# A nanobody against a PQQ-binding-like beta-propeller protein

The target was a PQQ-binding-like beta-propeller repeat protein from Gemmatimonadaceae, possibly a single domain of it: MARSRISNVIYVGVGSHVVAIQASSGEELWRTKLKNSSFVTVSLEGDALYAGAGGEVFCLEPTSGQILWHNKLKGLGLGIVAFTGSSVSAAQAAAMAAQAAATTAATV

The starting binder was a 121-residue nanobody: QVQLQESGGGLEQPGGSLRLSCATSGVTFSINRMGWYRQAPGKQRELVATFISNGSTNYADFVEGRFTISRDNAKNTVYLQMNGLRPEDTAVYYCHALRFGRGGTEAYDYWGQGTQVTVSS

Computed backbone of the complex, before any changes:
Amino acid sequence: MARSRISNVIYVGVGSHVVAIQASSGEELWRTKLKNSSFVTVSLEGDALYAGAGGEVFCLEPTSGQILWHNKLKGLGLGIVAFTGSSVSAAQAAAMAAQAAATTAATV
Amino acid sequence: QVQLQESGGGLEQPGGSLRLSCATSGVTFSINRMGWYRQAPGKQRELVATFISNGSTNYADFVEGRFTISRDNAKNTVYLQMNGLRPEDTAVYYCHALRFGRGGTEAYDYWGQGTQVTVSS
């Protein structure tokens, strides 16, 4: 007989992907590849999951990771997309600094 | 009350094949992720294969292309085709279903009772 257990779902952006993770087990529930970018930001707003990658915005279905729409935001560059309603953490600031350093190293 | 019922286990010889089935009943909502886990005596339960509602599949490395997960949406049934069976595949195989709660902030897990797969040495 099947039993239900309730756990939180965590959505993370990493390595050009958005990943849904079950908090109780650490198991990956799904992953979705976005634009090739080291930095992916996410924001869960109501029933929609938004992601930023390489200066572009994606909307994903939270339960499947299906991309519902994609806006390239042409002309705004390839930077990190910051969403309202979320705080910029020290980790996000460090990631922005690391990306800037990596870009400089690539031009040397 | 969600119920998961596995079937199709049994005894096989190395190199043989089995097809596991997992039927769901009592569902008034969409299942977002279904999969197969296995547990050998004295070992932790480990993921074998998953199928999510967008059609994507994922396999553990030890599967090495030998197993295929599939789903019949009309019957709410998930299958695991197991080919090239090896003695190390001997385990109880559990069906697992997961749905997301409203807004995607919670997940609910459902487990079957398991079906024994035995591959003779």

The site combined the target's N-terminal strand (R5 to V9), nearby Y11 and Q22, the stretch from E27 to W30, and a loop carrying T63 and S64. The binder's CDR3 ran along the N-terminal strand, with T105, A107 and D109 making backbone hydrogen bonds to target V9, S7 and R5. CDR1 and CDR2 met the E27 stretch and the T63 loop.

All structures and outcomes here were predicted by computer, and none was measured in an assay. Each mutant was built on, and compared with, the best design so far, called the reference. Substitutions are always in the binder, which is numbered sequentially rather than by an antibody scheme.

## The surface around target L29 and Y11

The first mutant was R33Y+I52L+N54L. Binder R33 had packed against target L29 and hydrogen-bonded to the backbone of E28 and L29, I52 had grazed target L29, W30 and S64, and N54 had bonded to the S64 backbone. The calculation strongly disfavored the combination, which could not be placed reliably on the target. Removing two hydrogen-bonding side chains may have left the target's backbone without partners.

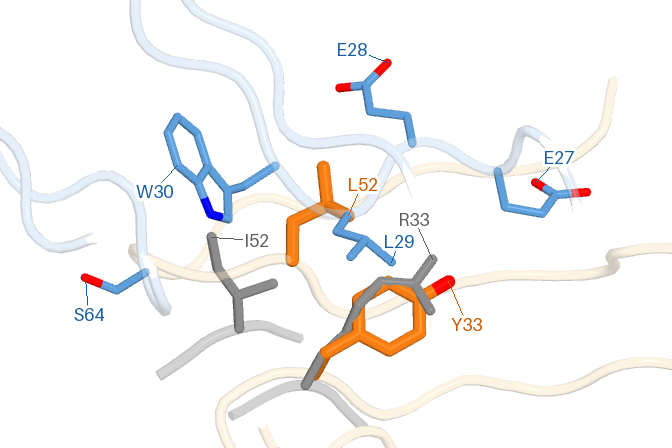
R33Y and I52L near target E27, E28, L29, W30 and S64, with old side chains in gray, new ones in orange and target residues in blue. Only one of the repeated predictions is pictured each time, with dashes for its possible hydrogen bonds; only those that persist from model to model count as bonds in the text.

F100W+G104Y changed CDR3, where F100 had rested on target V9, L29, W30 and T63, and G104 had offered a backbone hydrogen bond to target Y11. Predicted affinity was higher, and this became the reference. W100 kept the old packing and added a hydrogen bond to Y11, which an indole NH can donate and a phenyl ring cannot. Y104 kept its backbone bond while covering target L44, D47, P62 and T63. Either gain could have contributed.

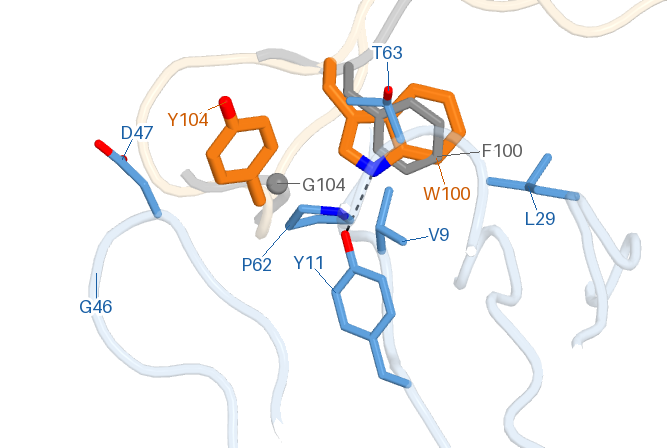
F100W and G104Y among target V9, Y11, L29, D47, P62 and T63.

In R33E+G103I, the old arginine had formed a salt bridge with target E27 and leaned on L29, while G103 had only skimmed target L44 and G46. The pair was predicted to be severely damaging, and no dependable complex emerged. A glutamate facing E27 would turn attraction into repulsion, although crowding by I103 could not be excluded.

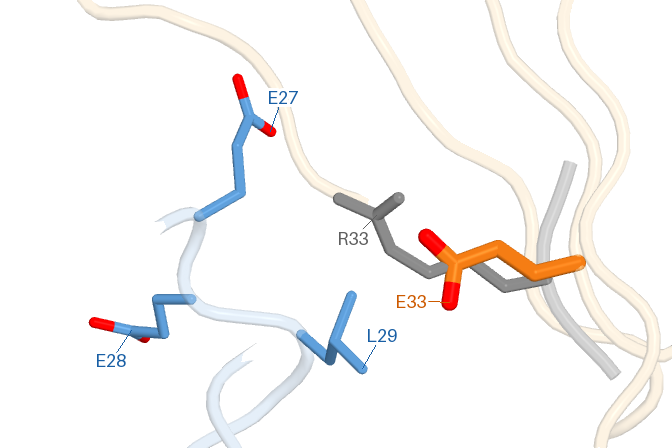
R33E beside target E27, E28 and L29.

## The N-terminal strand and the T63 loop

A107V replaced an alanine whose contribution had been backbone pairing with target S7. It was predicted to be advantageous and was carried forward. V107 preserved the pairing and packed against target S7, V9 and Q22. Valine suits a beta strand, and its branched side chain probably filled space that alanine had left empty.

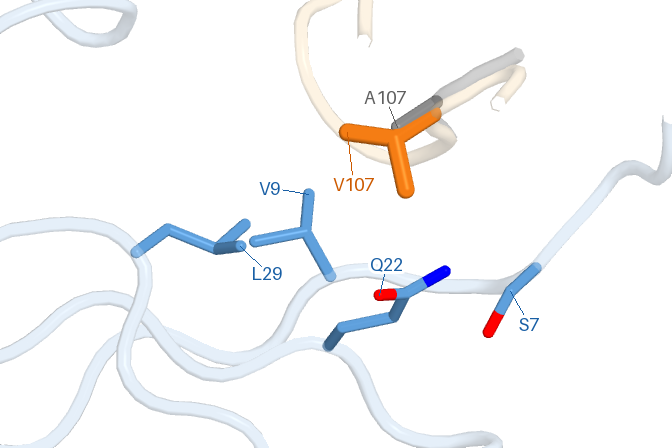
A107V with target S7, V9, Q22 and L29.

I52F enlarged a CDR2 residue that had been touching target S64. The substitution was predicted to be tolerated, with essentially no change, so the reference stood. The ring reached target W30, and binder N54 exchanged packing on S64 for a hydrogen bond, but R33 lost its packing on target L29. The gains and losses may have cancelled.

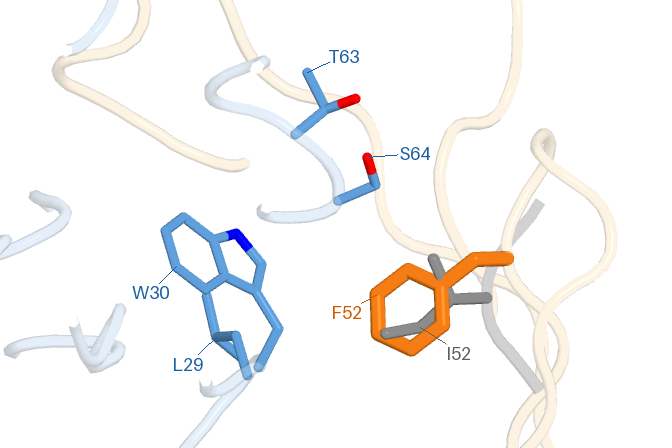
I52F next to target L29, W30, T63 and S64.

I52M+V107W altered both the contact with target S64 and the valine lying against target S7, V9 and Q22. Predicted affinity was far lower, and the binding mode was left uncertain. Tryptophan was probably too bulky for the space beside the paired strands, though methionine's share was unknown.

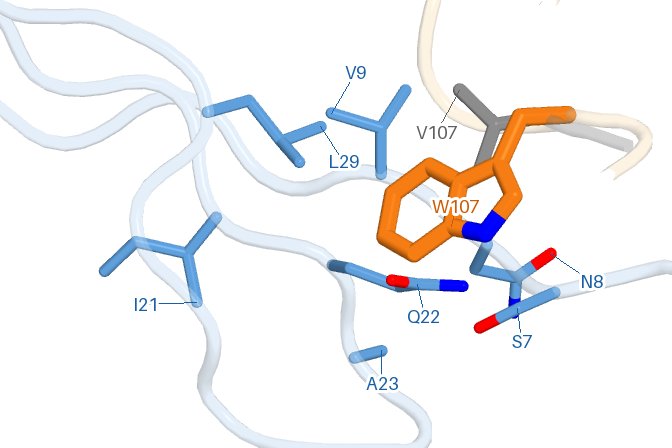
V107W, with the mutant laid onto the earlier design's pose, among target S7, N8, V9, I21, Q22, A23 and L29.

Next came N54L+V107I+D109S. N54 had packed on target S64 and V107 on S7, V9 and Q22, while D109 had packed and formed a salt bridge with target R5 and hydrogen-bonded to Q22. The calculation disfavored this mutant. L54 contacted target Q66 and I107 extended to L29, but S109 retained only the backbone bond to R5. The salt bridge from binder R33 to target E27 and the packing of W100 on target W30 also disappeared. The added hydrophobic contact apparently did not repay these losses.

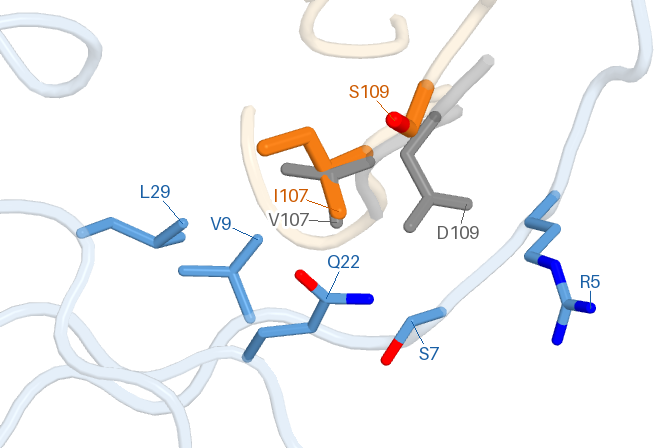
V107I and D109S alongside target R5, S7, V9, Q22 and L29.

## The patch at target L44 and P62

N54H+Y104R replaced the asparagine on target S64 and the tyrosine covering target L44, D47, P62 and T63. It was predicted to be highly damaging and yielded no trustworthy arrangement of the two chains. Arginine might have paired with D47, but a flexible, charged side chain was plausibly a poor replacement for a ring on this partly nonpolar patch. H54 may have contributed too.

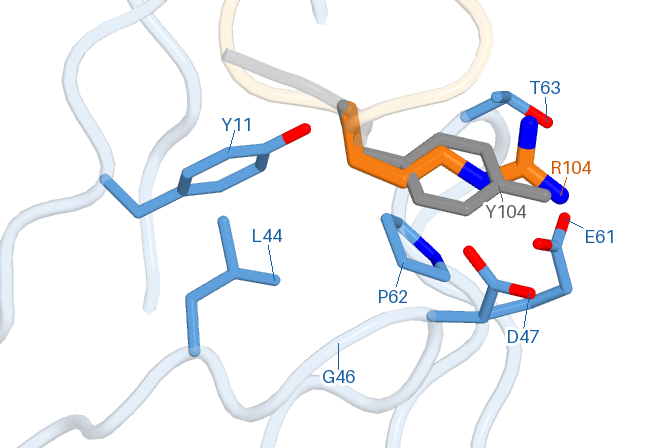
Y104R facing target Y11, L44, D47, P62 and T63.

Y104G+Y108H removed that same ring and changed the tyrosine resting on target I6. Predicted affinity fell sharply. G104 still bonded to target Y11 through its backbone, and H108 still touched I6. New contacts appeared, including binder W100 with target P62 and G103 with target D47, but evidently did not compensate. The loss of Y104's packing was the likeliest cause, although histidine may also have covered I6 less well.

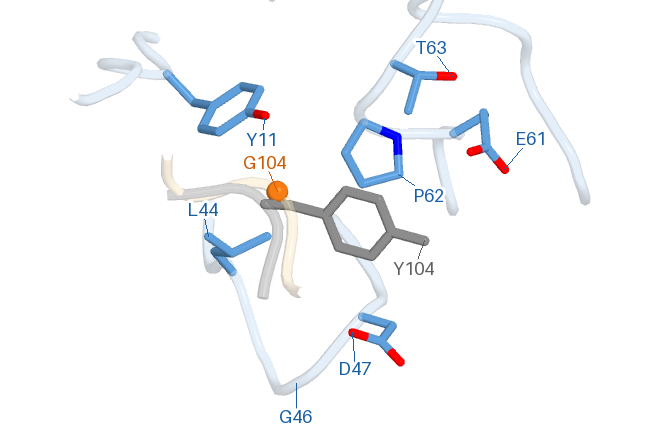
Y104G with target Y11, L44, D47, P62 and T63.

## The strand from target L29 to R31

S56R+L98M involved two lightly engaged positions: S56 had no persistent contact, and L98 only brushed target Q22 and L29. The calculation favored the pair, making it the new reference. R56 reached the backbone of target R31 with a hydrogen bond, and M98 settled against L29. Both longer side chains seemed to close gaps, but their effects were not separated.

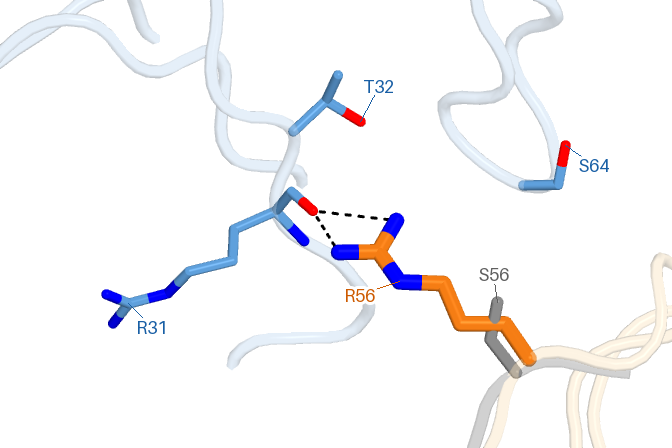
S56R near target R31, T32 and S64.

S30R+I52F paired a change at a serine with no lasting target contact with another at the isoleucine on target S64. Predicted affinity was much lower. R30 scarcely reached target T63, while F52 now lay on E28 and L29. Binder R33 lost both its hydrogen bond and its packing at L29, and N54 lost its packing on S64. Since I52F alone had been neutral earlier, S30R or the changed background may have shifted the binder.

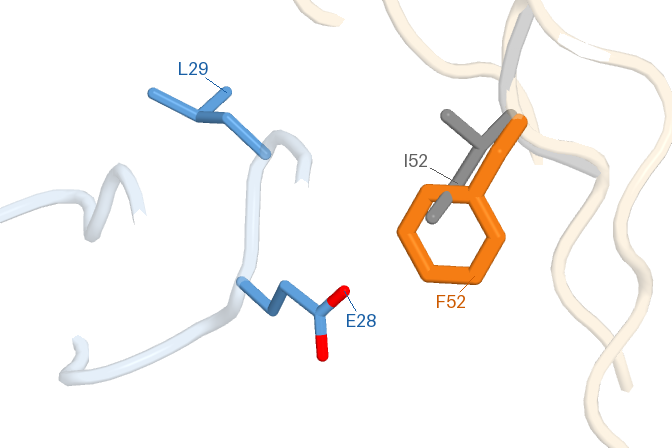
I52F by target E28 and L29, with the old binder laid onto the new pose.

R33L+I52V shortened the same isoleucine and replaced the arginine, which had bridged to target E27 and both bonded to and packed on L29. This was strongly disfavored by the calculation. V52 still touched target S64, but L33 made only marginal contact with L29. Leucine offered neither charge nor a side-chain hydrogen-bond donor, which probably explained much of the drop.

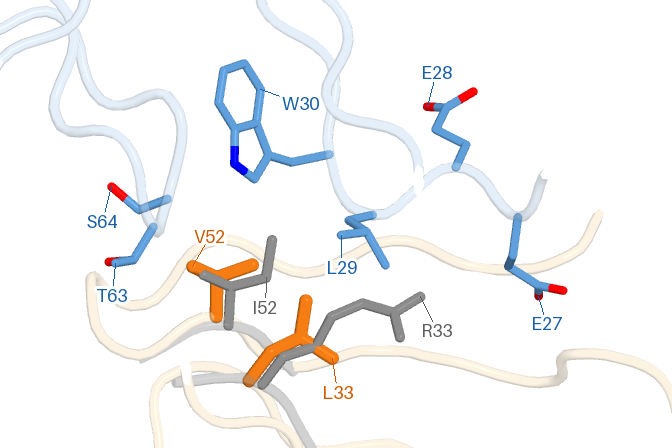
R33L and I52V with target E27, E28, L29, W30, T63 and S64.

R33K+T105A changed that arginine again, along with a threonine paired through its backbone with target V9. The predicted damage was large. K33 kept the hydrogen bond to target L29 but lacked the salt bridge and packing. A105 stayed paired, while binder Y104 lost contact with target L44 and D109 lost its packing on target R5. Positive charge alone may have been insufficient at position 33, or alanine, a weaker strand former than threonine, may have loosened CDR3.

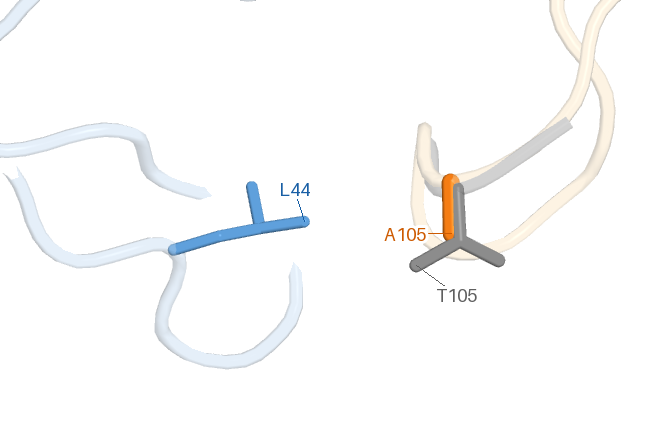
T105A shown with target L44.

## The flanks at target I6 and T63

In N32F+Y108R, the original residues had packed on target T63 and I6, respectively. Predicted affinity was far below that of the reference. F32 found no stable partner. R108 kept I6 and added packing and a hydrogen bond at target S4, and other binder residues picked up target A2 and R3. However, R33 lost its salt bridge to target E27, N54 its packing on target S64, and R56 its bond to target R31. The binder seemed to have traded central contacts for less useful ones at the target's N-terminus.

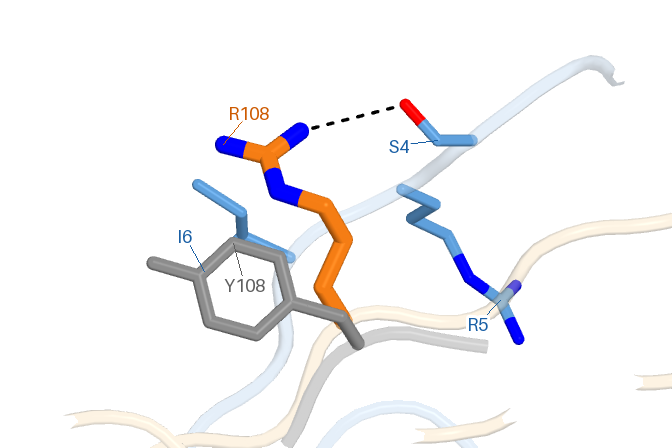
Y108R beside target S4, R5 and I6.

N32D+I52F+E106H changed residues lying on target T63, S64 and I6, in that order. The combination was predicted to be advantageous and became the reference. D32 and H106 kept their predecessors' contacts, F52 spread across target W30, T63 and S64, and binder N54 exchanged its packing for hydrogen bonds to target S64 and Q66. The gain came even though R33 lost its salt bridge and W100 its contact with target V9. Broader coverage of the T63 loop may have helped, but F52's mixed history argued against crediting it alone.

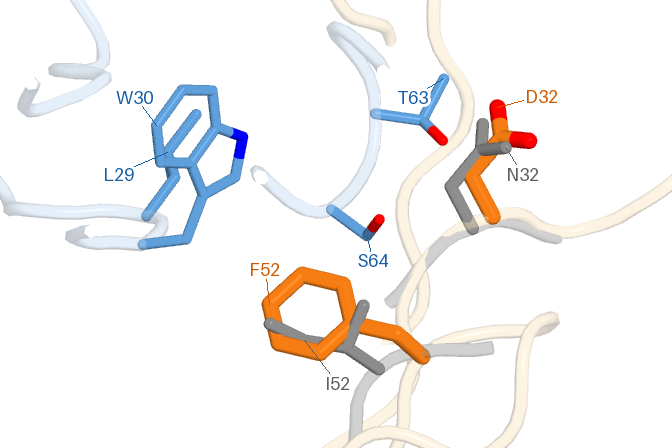
I52F and N32D near target L29, W30, T63 and S64.

F52Y+G103E added a hydroxyl to the ring on target W30, T63 and S64, and a charge where glycine had lightly met target L44, G46 and D47. The calculation disfavored it. Y52 gained a hydrogen bond to the backbone of target L29 but left T63, and E103 made only glancing contacts. Lost packing or an acid placed near target D47 could have been responsible.

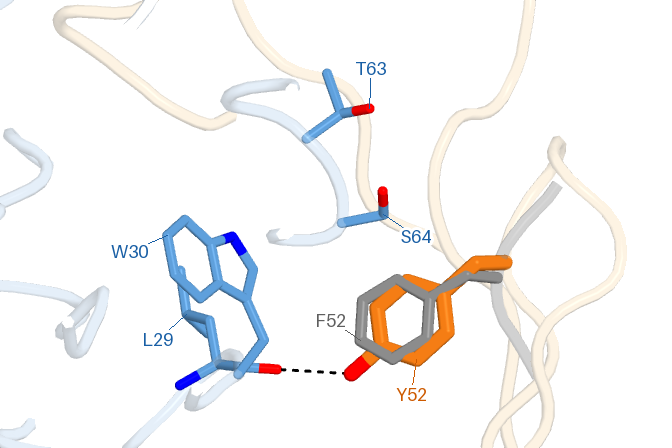
F52Y among target L29, W30, T63 and S64.

## The space beside target V9 and Q22

V107T+D109L changed two strand-pairing residues. V107 had also packed on target S7 and V9, whereas D109 by now held only its backbone bond to target R5. Predicted affinity was lower. T107 exchanged packing for hydrogen bonds to S7 and Q22, and L109 packed on R5. Binder R33 regained its salt bridge and W100 its contact with V9, but they lost packing on target L29 and W30, respectively. Polar contacts at position 107 may have been worth less than valine's nonpolar fit.

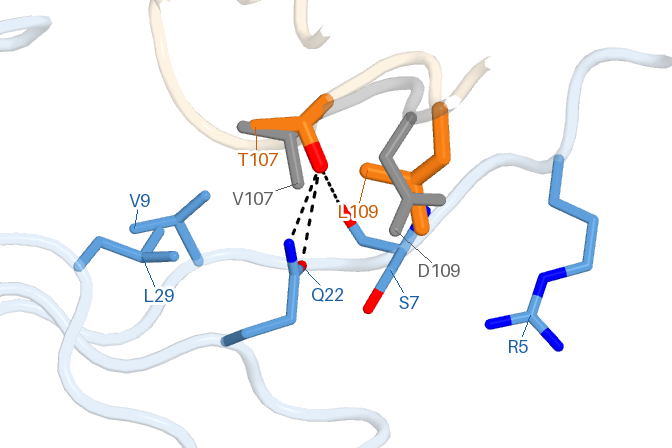
V107T and D109L against target R5, S7, V9, Q22 and L29.

R56Y+H106L+V107L replaced the arginine bonded to the backbone of target R31 and S64, the histidine on target I6, and the valine on target S7 and V9. It was predicted to be damaging. Y56 packed on target Q66 without either bond, L106 only grazed the strand, and L107 contacted target V9, Q22 and L29. Again R33 recovered its salt bridge while packing by R33 and W100 weakened. The missing R56 bonds were one plausible cause among several.

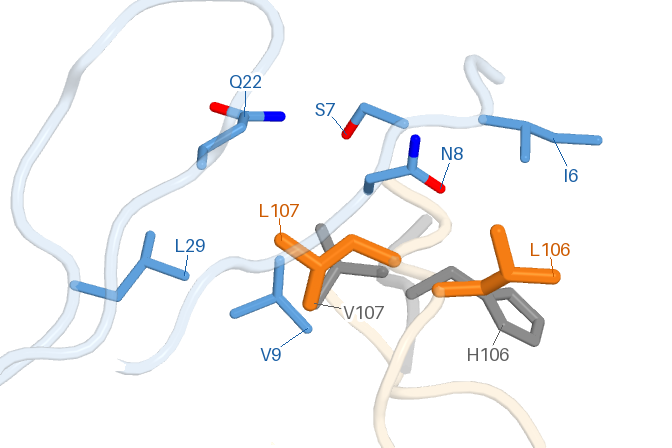
V107L and H106L along target I6, S7, N8, V9, Q22 and L29.

## The interface as a whole

The best design carried N32D+I52F+S56R+L98M+F100W+G104Y+E106H+A107V, with a confidently modelled interface and a predicted affinity far higher than at the start.

Its sequence was: QVQLQESGGGLEQPGGSLRLSCATSGVTFSIDRMGWYRQAPGKQRELVATFFSNGRTNYADFVEGRFTISRDNAKNTVYLQMNGLRPEDTAVYYCHAMRWGRGYTHVYDYWGQGTQVTVSS

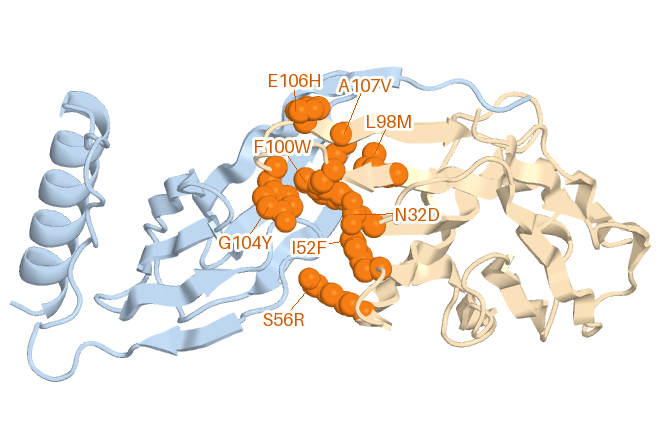
The whole complex, with the target in pale blue, the binder in pale orange and side chains that differ from the start as orange spheres.

The predictions favored a CDR3 paired with the target's N-terminal strand through binder positions 105, 107 and 109. At 107 they preferred compact, nonpolar valine, the only substitution shown to help on its own. They also favored large aromatics, with W100 on target L29, W30 and T63 and bonded to Y11, and Y104 over target P62 and its neighbors. Binder M98 added packing on target L29, and Y108 covered target I6.

Outside CDR3, the favored designs kept R33 at target L29, although its salt bridge to E27 was dispensable. They used R56 to reach the target's backbone and kept polar N54 at the T63 loop, while the value of F52 depended on its surroundings.

The calculation disfavored every mutant that replaced R33, N54, Y104, V107, Y108 or D109, or gave G103 a side chain. Those substitutions always came with others, so the individual warnings remain inferences. The predictions argued most consistently against adding contacts, whether hydrogen bonds or extra bulk, at the expense of the packing around target L29, W30 and T63.